Researcher: The target is an ATPase AAA-type core domain-containing protein from Pseudanabaena.

Target sequence: MSIIDAINQLALDKVELRDRPYLLYTDKLSKTALSQLAFRYTGDRVSYRDDLIKRHTSNSKSGYLNLQMHISREVEAIKQICQNATKPIVLLEDLDVLLTYLHTRPNSPLNQFWRNLAATRQLACPIWILLPKTWATEMASKENLWDIRVKYL

Starting minibinder sequence: NPPLEVTEEIEKNEKGKPVKKIIFDIDKKNMSLKQKEKVGAMILDTMVKAFYKAKEKGQEVLVIVKIIGEDDDGKEYKAVHEHRIKPQ

Here is the predicted structure of the unmutated complex.
Amino acid sequence: MSIIDAINQLALDKVELRDRPYLLYTDKLSKTALSQLAFRYTGDRVSYRDDLIKRHTSNSKSGYLNLQMHISREVEAIKQICQNATKPIVLLEDLDVLLTYLHTRPNSPLNQFWRNLAATRQLACPIWILLPKTWATEMASKENLWDIRVKYL
Amino acid sequence: NPPLEVTEEIEKNEKGKPVKKIIFDIDKKNMSLKQKEKVGAMILDTMVKAFYKAKEKGQEVLVIVKIIGEDDDGKEYKAVHEHRIKPQ
């Protein structure tokens, strides 16, 4: 099966519940393939990493960010990404930066963040969170939270 | 053995170009709360710097974070997170 055929079969735009986040686990999206995915589904490509950097460097006190006390802010940032989207769906890249950060924190808030994200509703559009496949294994005990909202490529 | 080690290496990607590899070895079981808070900030800062180095200097950076910790049941776990940051 070609990468183009595989992309077309994902049907990212045919979800019935369009107000919540979805997961796409894949190691197969080169820069070209990701552009094809975005074109196929009229997707707005957004880097979570770029958004995080912009939000945290504009006030210049680097080195002491305490995201543990503010995981709701990061969920809210994802909501704002959907609110600001100009296309019917959002393809969110680079969330794994936040996941790694949260995994290093004391009393790791990673599980609470994942639960909060999976429970998020009333988004302005569907958002497909793109992650390397290794994260499917890492988050396996938590995938029941997403149920049918997970796809693999 | 220290609870945090940071190692830097150079390797080559499939095009033969240098990749700066930064490895964090984190043993959360042997860290104080203060150390754990600092290490998260260090990793985020490293990823931010890697992003700008890739964008501005064309330098591919690979950040690897190896974590030893305890899960919710008190059982030891090991995780490896890889972040490959490529130039545009």

Modeller: All structures and binding outcomes here are computed rather than measured.

Researcher: Should I expect A to L at binder position 79 to boost binding?

Modeller: No, expect a steep decline. This fourth-strand alanine only grazes target H103 and E138. Leucine presses against both, while binder I43 loses target T104. The spot may be too tight or too polar for a larger hydrophobic group.

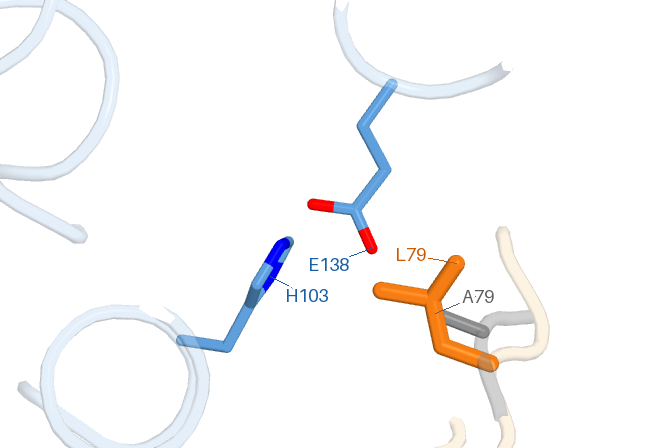
A to L at position 79 beside target H103 and E138, with the old side chain gray, the new one orange and target residues blue. Throughout, dashed lines are the polar contacts of just the one model drawn; only those that persist from model to model count as bonds in the text.

Researcher: Summarise the binding consequence of K to N at position 36 with I to A at position 67.

Modeller: Greatly reduced binding is predicted. In the parent sequence, helix residue K36 rests on target P106, and third-strand I67 on target H103. Both mutations remove nonpolar surface, but the variant has no reliable modelled placement, so its contacts cannot explain the loss.

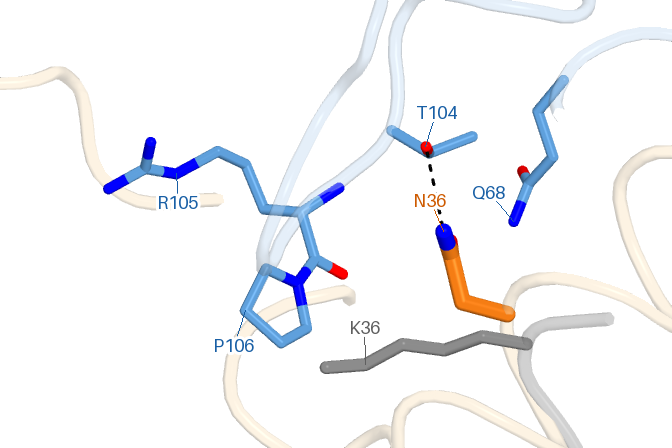
K to N at position 36, with target Q68, T104, R105 and P106.

Researcher: If we make G to S at position 40, do we lose affinity?

Modeller: No, we are predicted to gain it. This helix glycine hardly reaches target Y101 and T104. Serine sits against both and against R105, to which it also hydrogen bonds. It probably fills a small gap while supplying a polar partner. This variant becomes the parent sequence.

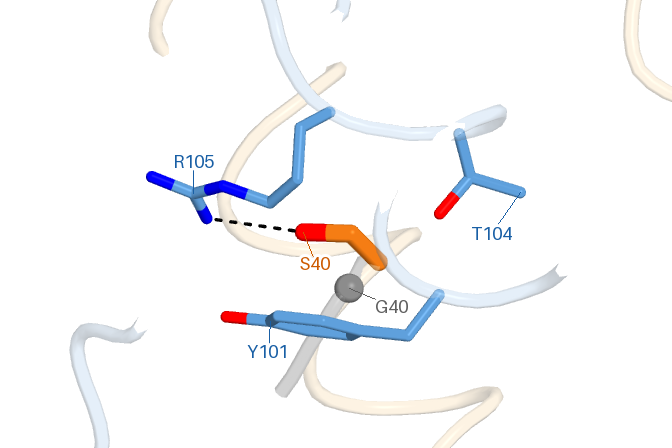
G to S at position 40, with target Y101, T104 and R105.

Researcher: Rate M to F at position 47: helps, hurts, or neutral?

Modeller: Neutral, by prediction. Both side chains reach from the helix to target V97 and T100, so the ring seems to do the same hydrophobic job. The parent sequence keeps methionine.

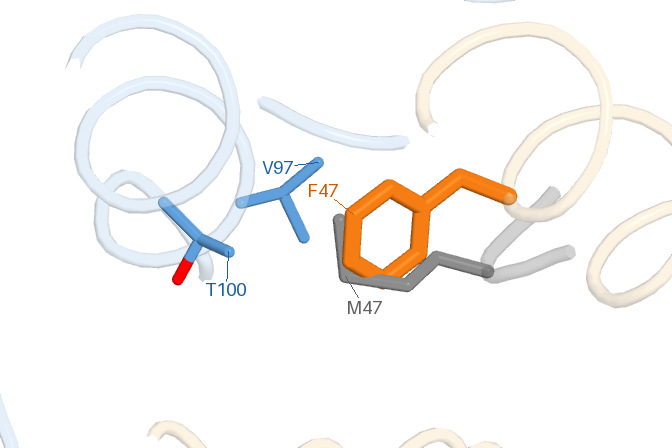
M to F at position 47, with target V97 and T100.

Researcher: How would H to N at position 81 change the binder's engagement with the target?

Modeller: It is expected to weaken engagement sharply. This fourth-strand histidine hydrogen bonds to target T100 and H103 and nestles against both and W135. Asparagine keeps the bonds but loses the packing against H103, suggesting that the ring's shape matters alongside its polarity.

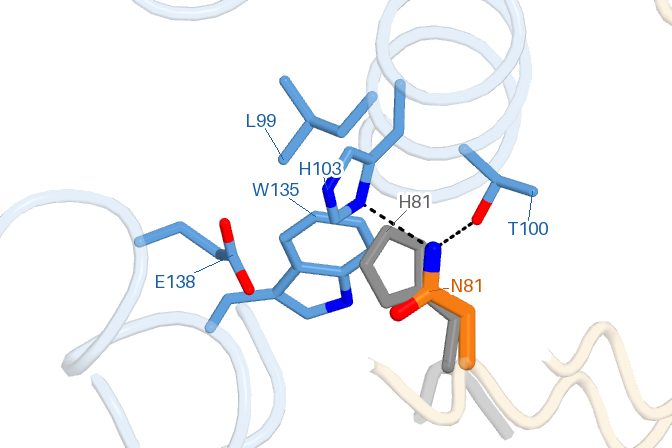
H to N at position 81, with target L99, T100, H103, W135 and E138.

Researcher: How would you describe the impact on binding of L to D at position 44 with F to L at position 51?

Modeller: Strongly negative, most likely. Helix residue L44 lies against target L65 and Y101. Aspartate gives up L65, though it hydrogen bonds to Y101 and forms a salt bridge with R105. Binder S40 also slips off target Y101 and T104. Further along the helix, leucine keeps phenylalanine's contacts with target R49 and I53. Putting charge into a hydrophobic patch may be costly, but either mutation could contribute.

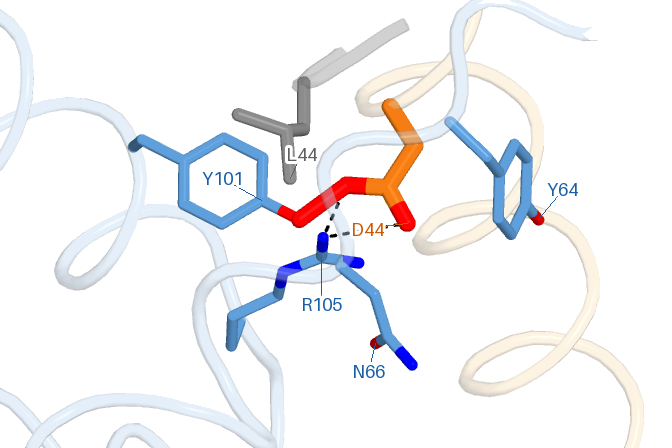
L to D at position 44, with the old binder overlaid on the new pose and target Y64, N66, Y101 and R105.

Researcher: Should I expect K to Q at position 28 to boost binding?

Modeller: No, expect essentially no change. This loop lysine hydrogen bonds to the target backbone at H103 and R105. Glutamine keeps only the H103 bond, so the charge and the other bond look dispensable. The parent sequence stands.

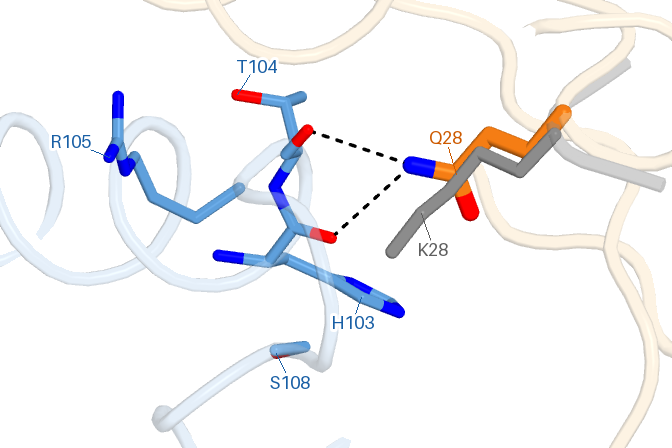
K to Q at position 28, with target H103, T104, R105 and S108.

Researcher: Summarise the binding consequence of S to N at position 40 with A to M at position 41.

Modeller: Much reduced binding is predicted, and the binder shifts on the target. Asparagine leaves serine's site at target Y101, T104 and R105 to touch L65 and hydrogen bond to the G63 backbone. Alanine only skims target Y101, whereas methionine lands on R49 and I53. The added bulk may push the helix out of place, though the two effects cannot be separated.

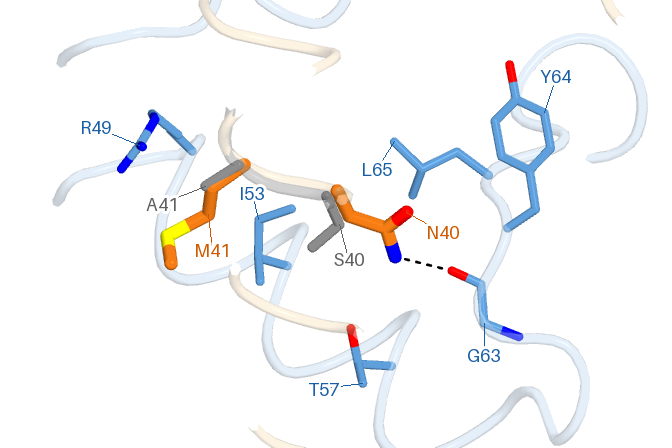
S to N at position 40 and A to M at 41, with the old binder overlaid on the new pose and target R49, I53, T57, G63, Y64 and L65.

Researcher: If we make I to F at position 43 and V to I at position 65, do we lose affinity?

Modeller: No, predicted affinity is kept. On the helix, phenylalanine trades isoleucine's contact with target T104 for T100 and Y101. On the third strand, isoleucine touches target T100 as valine does. Binder H81 loses its bond to target T100 and its packing on H103 but reaches E138. Gains and losses may cancel, and neither mutation is retained.

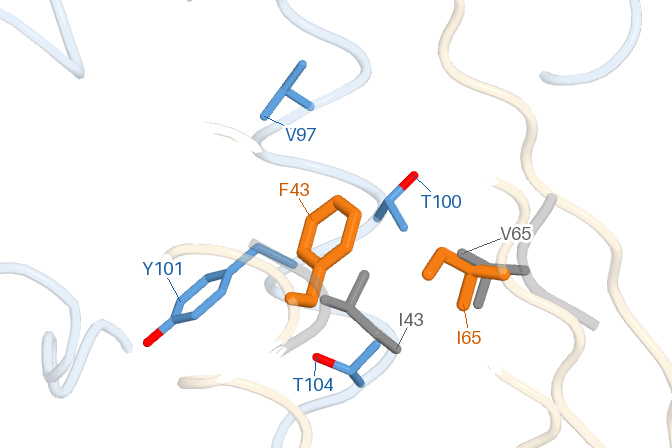
I to F at position 43 and V to I at 65, with target V97, T100, Y101 and T104.

Researcher: Rate V to L at position 65 with E to D at position 82: helps, hurts, or neutral?

Modeller: It hurts badly in the prediction. Leucine still meets target T100, while the shorter fourth-strand aspartate loses glutamate's faint contact with target D96. The binder shifts, breaking the bonds from its S40 to target R105 and its H81 to target T100. Leucine may suit the strand less than beta-branched valine or isoleucine, but it is not tested alone.

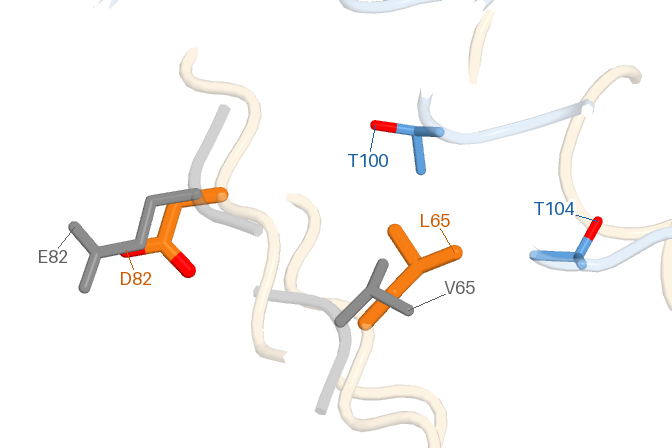
V to L at position 65 and E to D at 82, with target T100 and T104.

Researcher: How would L to D at position 33 with I to F at position 85 change engagement with the target?

Modeller: The pair is predicted to strengthen engagement. Aspartate, early in the helix, touches target P106 just as leucine does. On the fourth strand, isoleucine makes no lasting contact, while phenylalanine brushes target R49. Binder A41 also gains target Y64. These small changes do not clearly explain the gain or credit either mutation. Both join the parent sequence.

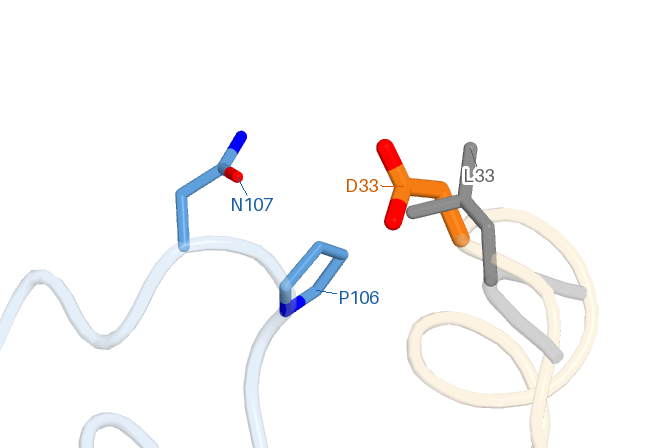
L to D at position 33, with target P106 and N107.

Researcher: How would you describe the impact on binding of K to E at position 36 with F to L at position 85?

Modeller: Negative, most likely. Glutamate still meets target P106, and leucine still skims target R49. Salt bridges appear elsewhere, but binder M47 loses target V97 and T100, and binder K28 loses target T104. That lost packing may outweigh the new charge pairs.

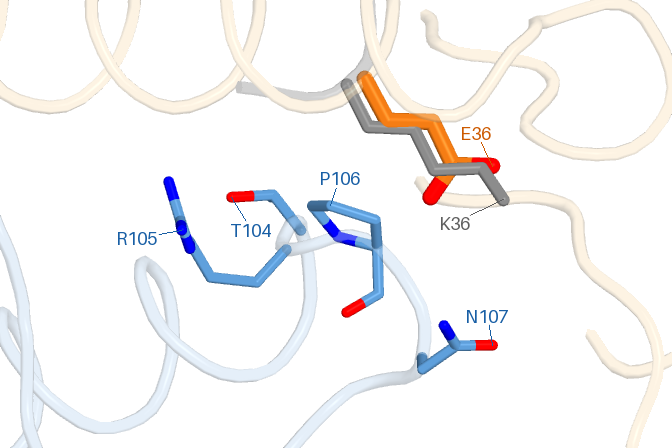
K to E at position 36, with target T104, R105, P106 and N107.

Researcher: Should I expect H to R at position 81 with H to Y at position 83 to boost binding?

Modeller: No, expect a large decline. Arginine keeps target W135 and forms a salt bridge with E138, but abandons T100 and H103. Tyrosine, on the same strand, preserves histidine's contacts with target D96 and T100, adding V97 and a bond to the D96 backbone. Given the asparagine variant, losing H81 is the likelier cause.

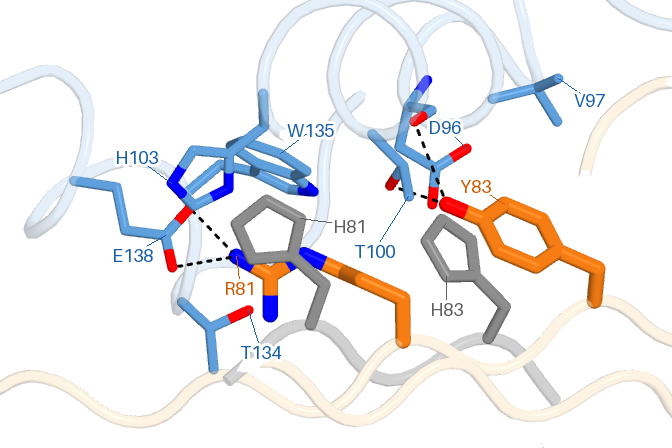
H to R at position 81 and H to Y at 83, with target D96, V97, T100, H103, T134, W135 and E138.

Researcher: Summarise the binding consequence of M to F at position 47 in the current parent sequence.

Modeller: Binding is predicted to be essentially unaltered. Phenylalanine holds target V97 but now loses T100, while binder Y52 gains a hydrogen bond to target T57. Either hydrophobic residue appears adequate, and methionine stays.

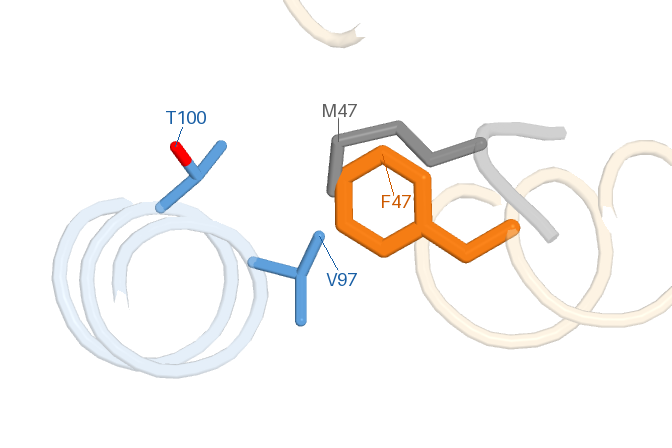
M to F at position 47, with target V97 and T100.

Researcher: If we make H to N at position 83, do we lose affinity?

Modeller: Yes, predicted affinity falls. Asparagine keeps the hydrogen bond to target T100, touches V97 and bonds to its backbone, but loses histidine's packing on D96 and T100. Binder M47 also leaves target T100. Hydrogen bonds seem a poor substitute for the ring's surface.

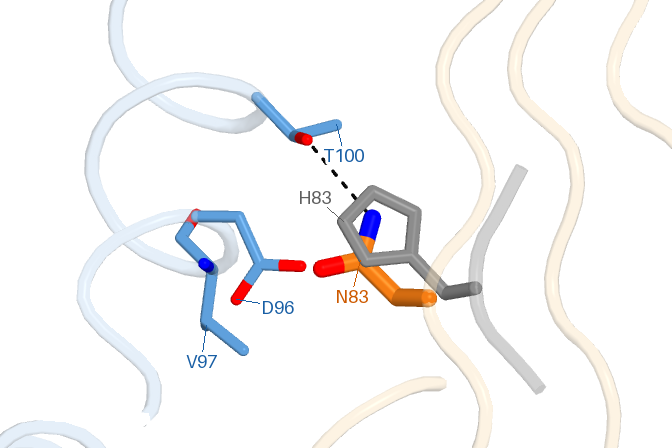
H to N at position 83, with target D96, V97 and T100.

Researcher: Rate F to L at position 51 alone: helps, hurts, or neutral?

Modeller: It is predicted to hurt. Leucine keeps target R49 and adds I53, while binder A41 loses target Y64. The contacts offer no clear explanation, though a flat ring may cover the arginine better.

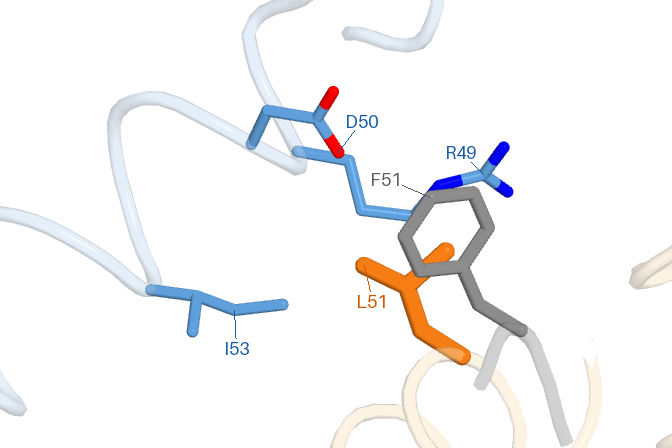
F to L at position 51, with target R49, D50 and I53.

Researcher: Which design is best overall?

Modeller: The one with G to S at position 40, L to D at 33 and I to F at 85. It has a confidently modelled interface and is predicted to bind far better than the start.

Final sequence: NPPLEVTEEIEKNEKGKPVKKIIFDIDKKNMSDKQKEKVSAMILDTMVKAFYKAKEKGQEVLVIVKIIGEDDDGKEYKAVHEHRFKPQ

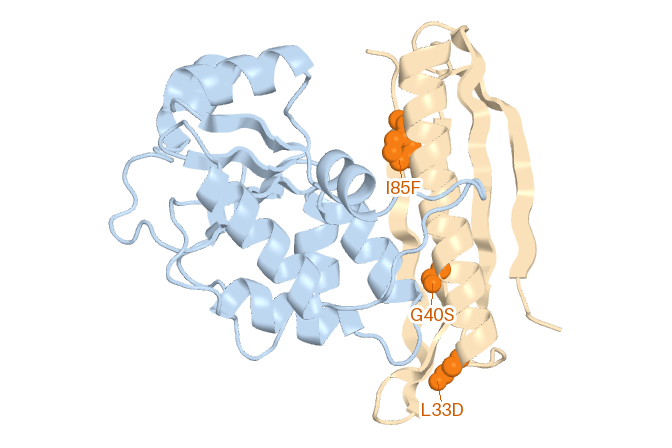
The final complex, with the target pale blue, the binder pale orange and side chains that differ from the start as orange spheres.

Researcher: What does this target want from a binder?

Modeller: The predictions favor close packing around the target stretch from D96 to P106. On the binder's strands, that means histidine at 81 against target T100, H103 and W135, a ring such as histidine at 83, and small alanine at 79. Less certainly, they favor isoleucine at 67 and a beta-branched residue at 65.

On the binder's helix, they favor a small hydrogen-bonding serine at 40, methionine or phenylalanine at 47, and phenylalanine at 51. Paired mutations also point to keeping leucine at 44 and lysine at 36, and to combining aspartate at 33 with phenylalanine at 85.

They disfavor extra bulk at 79 or at 40 and 41 together, probably charge at 44, and trading close packing for new hydrogen bonds or salt bridges.